The starting design is a 90-residue helical minibinder, and its target is a bacterial protein of the cold-shock DNA-binding family.

Target sequence: MWFTAVNDTRQKIRRAPASNKEYTVAQGTVKWFNAEKGFGFIAVDGGQDVFVHYTAIQMEGYKTLDQNQRVEFEIVQGQKGPQADAVRPLSS

Starting binder: MSAREYREYQRRLRAIFGKLQRLGSVLIDAEEAGAPVDEAAARRAIRDIRRDLRALLRDVARDAEAARNVRGSFGLLNYFERFLELVLAQ

All structures and effects on binding described here are computed, from a model that predicts each complex and rates its interface; none is measured.

The binder lays helices 1 and 3 across the target's strands, where W32, F39, F41 and F51 form an aromatic patch. Binder residues F17, Q21, I28, L76, Y79 and F80 cover this patch. On one side, binder N69 and S73 hydrogen-bond to target K31. On the other, binder Y79, R82, F83 and L86 gather around the target's loop residue K80, which also forms a salt bridge with binder E31. Every mutation is made in the binder, and each variant is compared with the reference, the best design up to that point.

## Variant 1: L20N/S73G/L76M

L20N/S73G/L76M is predicted to bind far more weakly than the starting design. In the reference, binder L20 grazes target F39, S73 hydrogen-bonds to target K31, and L76 nestles among target W32, F41 and F51. The variant cannot be placed reliably. Removing a hydroxyl while disturbing the nonpolar cover may be responsible, but the three effects cannot be separated.

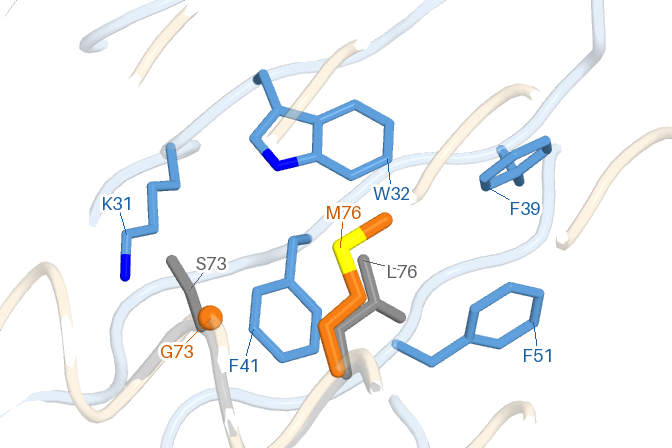
L76M and S73G laid onto the earlier pose near target K31, W32, F39, F41 and F51, with old side chains gray, new ones orange and target residues blue. Each close-up shows one of several predicted models, with close polar atoms joined by dashes; the text goes by what most predictions agree on, which may be fewer bonds.

## Variant 2: E31Q/L86M

E31Q/L86M is a predicted loss. Binder M86 lies against target Q79 and K80 as leucine does, but the neutral Q31 only brushes target K80, giving up the salt bridge. A hydrogen bond appears between binder E32 and target H53. The lost negative charge may matter, although the methionine could also contribute.

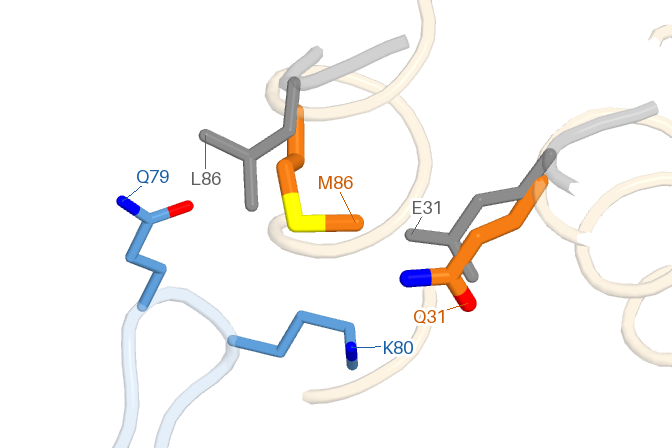
L86M and E31Q beside target Q79 and K80.

## Variant 3: I28F/E32F

I28F/E32F leaves predicted binding about the same and is not kept. Binder I28 touches target F39, and the larger F28 reaches target F51 and H53 as well. Binder F32 makes no lasting contact, where glutamate skims target H53. Broader coverage at this edge brings no net benefit.

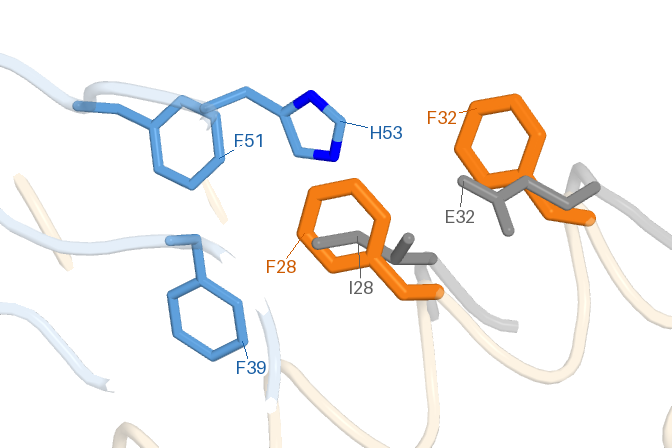
I28F and E32F with target F39, F51 and H53.

## Variant 4: Y79H

Y79H is far less likely to bind, by the model. Binder Y79 fits against target F51, K80 and G81 and hydrogen-bonds to target Q83; with histidine, no dependable arrangement emerges. The smaller, more polar imidazole is probably a poor filler for the space between the aromatic patch and the loop.

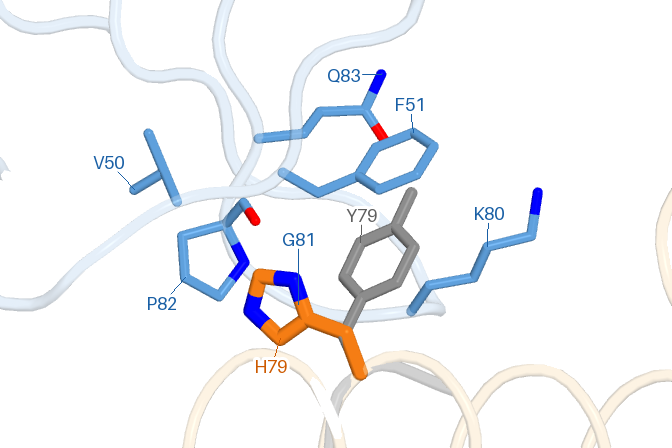
Y79H laid onto the earlier pose, among target F51, K80, G81 and Q83.

## Variant 5: G24M

G24M is predicted to impair binding severely. Binder G24 lies just within reach of target F39, and the methionine variant has no well-defined position on the target. Glycine probably lets helix 1 approach the aromatic patch closely, leaving too little room for a long side chain.

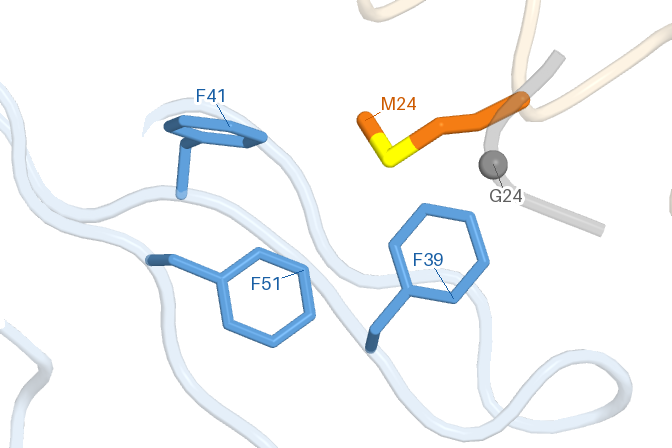
G24M facing target F39, F41 and F51.

## Variant 6: Q21E

Q21E is predicted to bind more tightly and becomes the reference. Glutamate keeps the contact with target W32 and the hydrogen bond to target N34, and now also packs against N34. Binder L76 shifts from target W32 toward D49 and V50, while binder S73 gains a backbone hydrogen bond with target D49. A carboxylate may be the better acceptor for the asparagine amide, though the adjustment along helix 3 could also contribute.

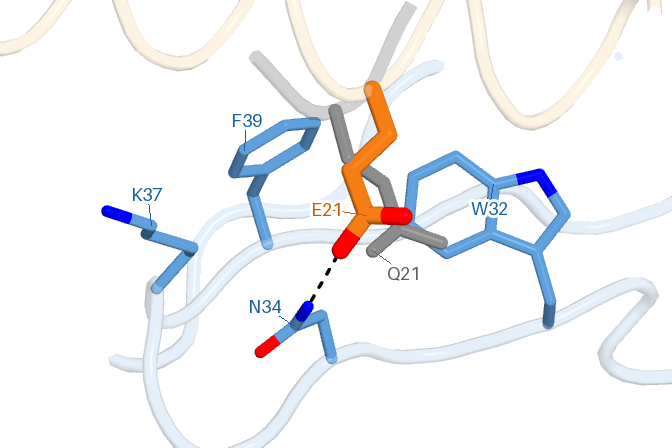
Q21E with target W32, N34, K37 and F39.

## Variant 7: E31D/F83Y

E31D/F83Y is level with the reference by the score and is set aside. Binder Y83 rests on target K80 as phenylalanine does, but the shorter D31 loses the salt bridge. Binder L76 returns from target D49 and V50 to W32, and binder Y79 leaves target G81. The salt bridge itself thus seems dispensable, at least with Y83 present and a negative charge still at position 31.

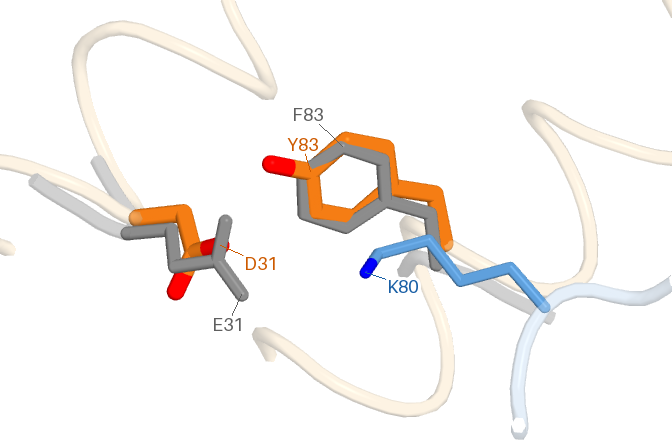
F83Y and E31D near target K80.

## Variant 8: L20R/L76F

L20R/L76F brings a large predicted loss. Both binder leucines contact target F41 in the reference, and L76 also meets target D49 and V50. The model cannot settle on a complex for the variant. Burying a charge against the aromatic patch and crowding it with a rigid ring are both plausible causes.

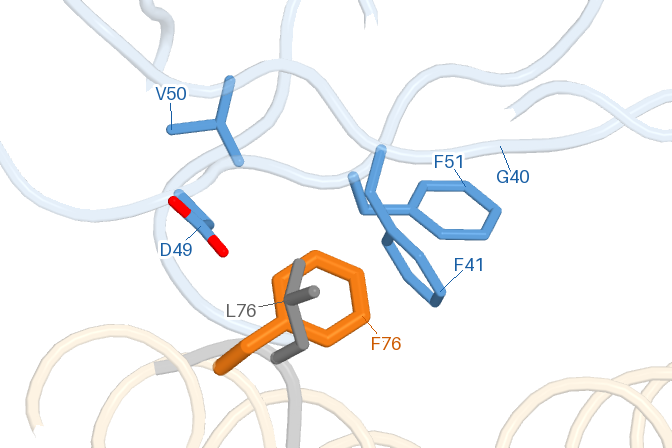
L76F laid onto the earlier pose, near target F41, D49, V50 and F51.

## Variant 9: G75S/F83M/V87I

G75S/F83M/V87I is predicted to improve binding, and all three mutations join Q21E in the reference. Where binder G75 hardly reaches target Q48, serine hydrogen-bonds to it. Binder M83 keeps the contact with target K80, and position 87 stays off the interface. Elsewhere, binder E32 gains a hydrogen bond to target H53, S73 loses its bond to target D49, and Y79 parts from target G81. The serine's new bond is an attractive explanation, but it is not tested alone.

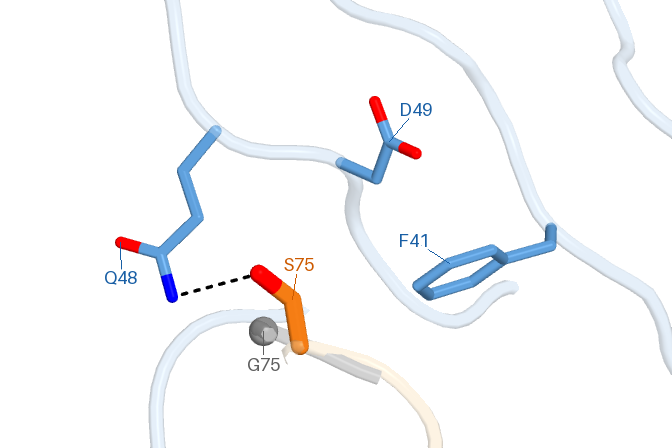
G75S with target F41, Q48 and D49.

## Variant 10: G72H

G72H is far inferior by the score. Binder G72 sits lightly against target K31, F41 and D49. Histidine contacts target Q48 and D49 and hydrogen-bonds to the backbone of target G47, while binder R82 moves its hydrogen bond from the backbone of target Q79 to that of K80. These contacts do not explain the loss; perhaps fitting a ring into such a close approach carries a cost.

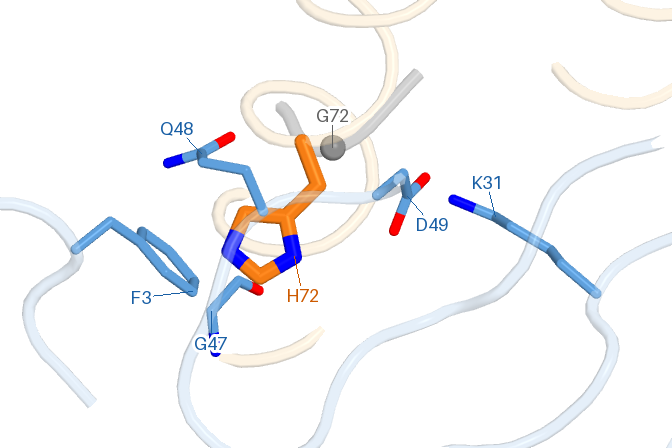
G72H with target K31, G47, Q48 and D49.

## Variant 11: Y79W/F80L/L86A

Y79W/F80L/L86A is predicted to bind much more weakly. Binder W79 stays on target F51 and K80, trading the hydrogen bond to target Q83 for one to the backbone of P82. Binder L80 loses phenylalanine's hold on target F39 and F51, A86 falls short of target Q79 and K80, and R82 loses its bond to the backbone of target Q79. Reduced packing is a likely cause, though no single mutation can be blamed.

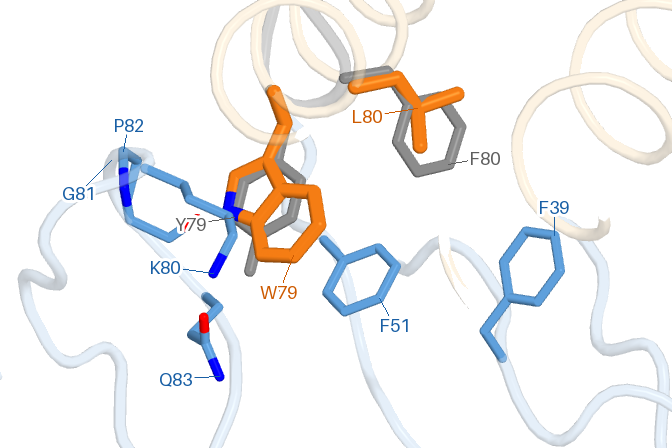
Y79W and F80L with target F39, F51, K80, P82 and Q83.

## Variant 12: F17Y/L86I

F17Y/L86I makes little predicted difference and is not carried forward. Binder Y17 retains target W32 but loses K31, while binder I86 preserves leucine's contacts with target Q79 and K80. Both sites appear to accept a conservative replacement.

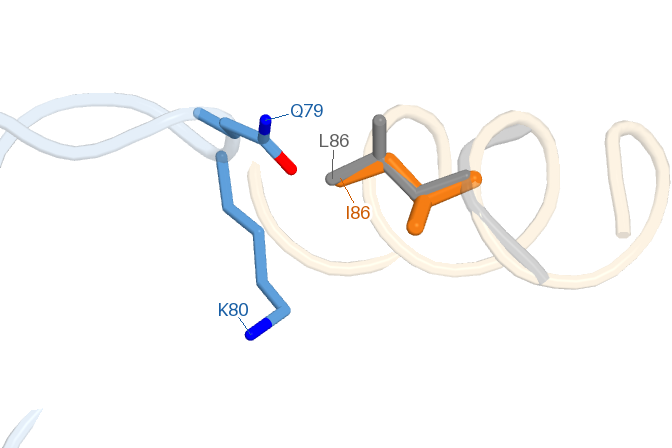
L86I beside target Q79 and K80.

## Variant 13: E31R/L76Y/F80A

By the model, E31R/L76Y/F80A is much less likely to bind. No trustworthy complex is obtained, and each mutation could play a part. Binder R31 replaces the salt-bridge partner of target K80 with a like charge, Y76 puts a bulky ring where leucine meets target W32, F41 and F51, and A80 removes the ring covering target F39 and F51.

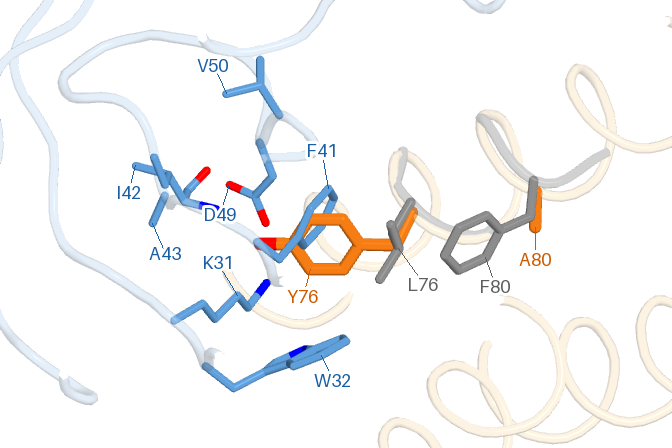
L76Y and F80A laid onto the earlier pose, with target K31, W32, F41, D49 and V50.

## Variant 14: N69D/L76Q

N69D/L76Q is a predicted gain and becomes the reference. Binder D69 keeps the backbone hydrogen bond with target K31 and turns the other hydrogen bond into a salt bridge. Binder Q76 lies against target W32, F41 and D49, hydrogen-bonding to W32 and D49 but giving up F51, and binder Y79 gains target F41. Glutamine seems suited to this border between aromatic and polar surface, offering a slim chain and bonds that leucine, methionine and phenylalanine cannot form. Either mutation, or both, may account for the gain.

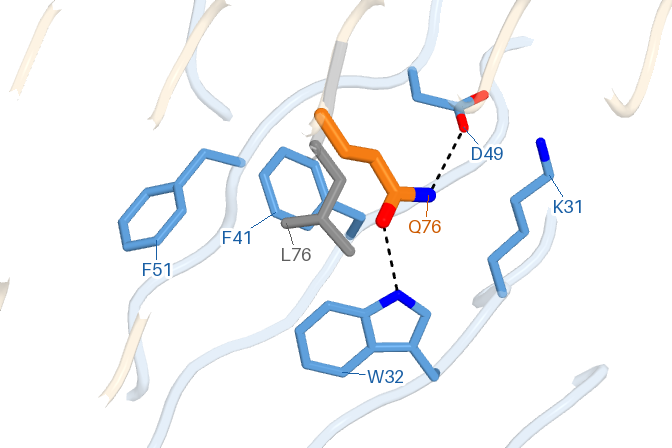
L76Q among target K31, W32, F41, D49 and F51.

## Variant 15: Y79F

Y79F is predicted to bind about as tightly, and the reference keeps tyrosine. Phenylalanine preserves the contacts with target F41, F51 and K80 but lacks the hydrogen bond to target Q83. Set beside Y79H, this suggests that the hydrophobic six-membered ring matters more than the hydroxyl.

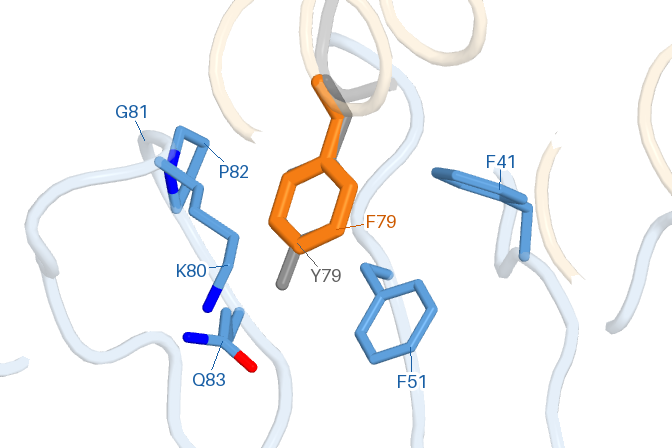
Y79F with target F41, F51, K80 and Q83.

## Variant 16: F17L/D52Q

F17L/D52Q is comparable by the score, so the reference stands. Binder L17 touches target K31 and W32 just as phenylalanine does. Binder position 52, on helix 2, has no persistent contact with the target in either form.

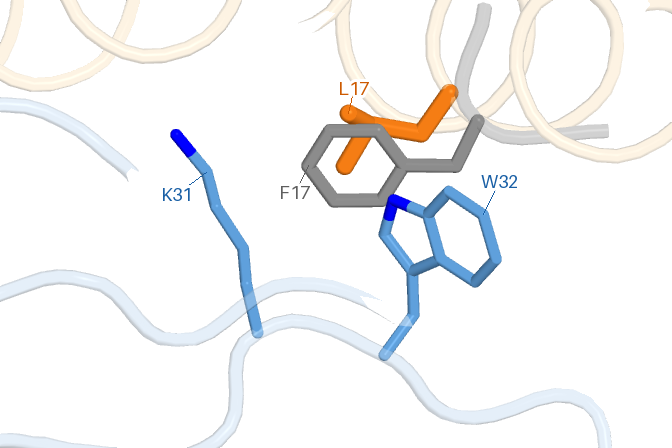
F17L against target K31 and W32.

## Variant 17: F17L

F17L alone also leaves predicted binding essentially unchanged and is not adopted. Leucine again meets target K31 and W32, and binder E32 picks up a contact with target H53. An aliphatic side chain apparently serves as well as a ring at position 17.

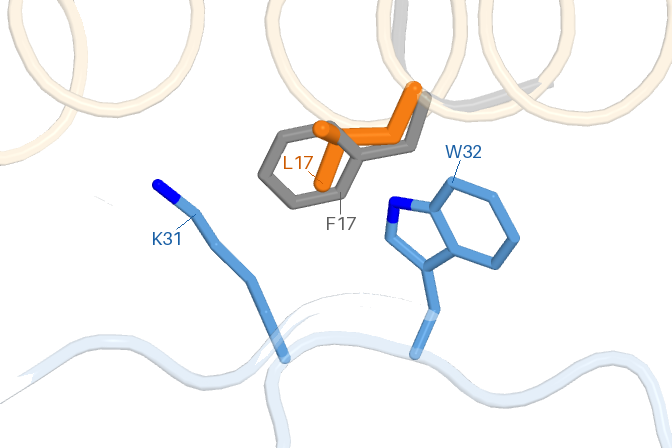
F17L near target K31 and W32, with the old binder laid onto the new pose.

## Variant 18: E21Y/L86I

E21Y/L86I is predicted to impair binding. Binder Y21 keeps the contacts with target W32 and N34, including the hydrogen bond, while binder I86 retains target Q79 but loses K80. Binder S73 also loses its hydrogen bond to target K31, and Q76 its packing against target D49. Since L86I is tolerated in variant 12, suspicion falls on replacing the compact, charged glutamate, though that mutation is not isolated.

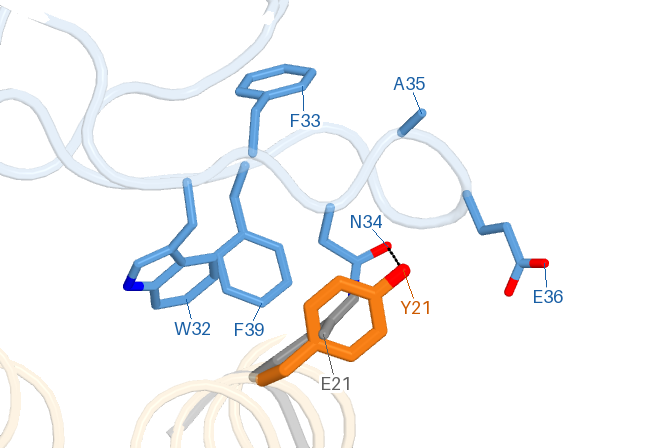
E21Y with target W32, N34 and F39.

## The resulting design

The best design overall is variant 14, which carries Q21E/N69D/G75S/L76Q/F83M/V87I. It is far superior to the starting design by the score, and its interface is predicted with confidence.

Final binder: MSAREYREYQRRLRAIFGKLERLGSVLIDAEEAGAPVDEAAARRAIRDIRRDLRALLRDVARDAEAARDVRGSFSQLNYFERMLELILAQ

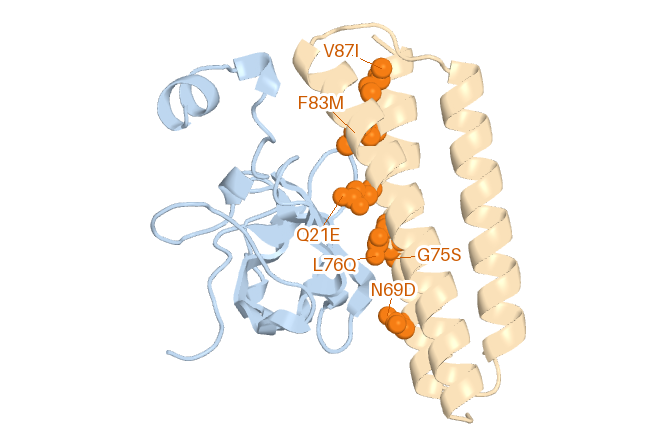
The final complex, with the target pale blue, the binder pale orange and side chains that differ from the start as orange spheres.

## What the target wants

The predictions favor a hydrophobic cover over target F39, F41 and F51, supplied by binder I28, Y79 and F80. Position 79 accepts tyrosine or phenylalanine. F80 and L20 appear worth keeping, although they are replaced only alongside other mutations. Toward the edges, binder positions 17, 83 and 86 tolerate some variety among sizeable, largely nonpolar side chains.

Around this core, the predictions favor matched polar partners. The clearest case is binder E21 at target N34. Support for binder D69 at target K31, S75 at target Q48, and Q76 between target W32 and D49 comes from combined mutations, as does the weaker case for an acidic residue at binder position 31, near target K80.

The predictions argue against bulky replacements for binder G24 and G72, and against histidine at 79. Variants with an aromatic ring at 76, a polar or charged residue at 20, or a smaller side chain at 80 also show large predicted losses, though always in combination with other mutations.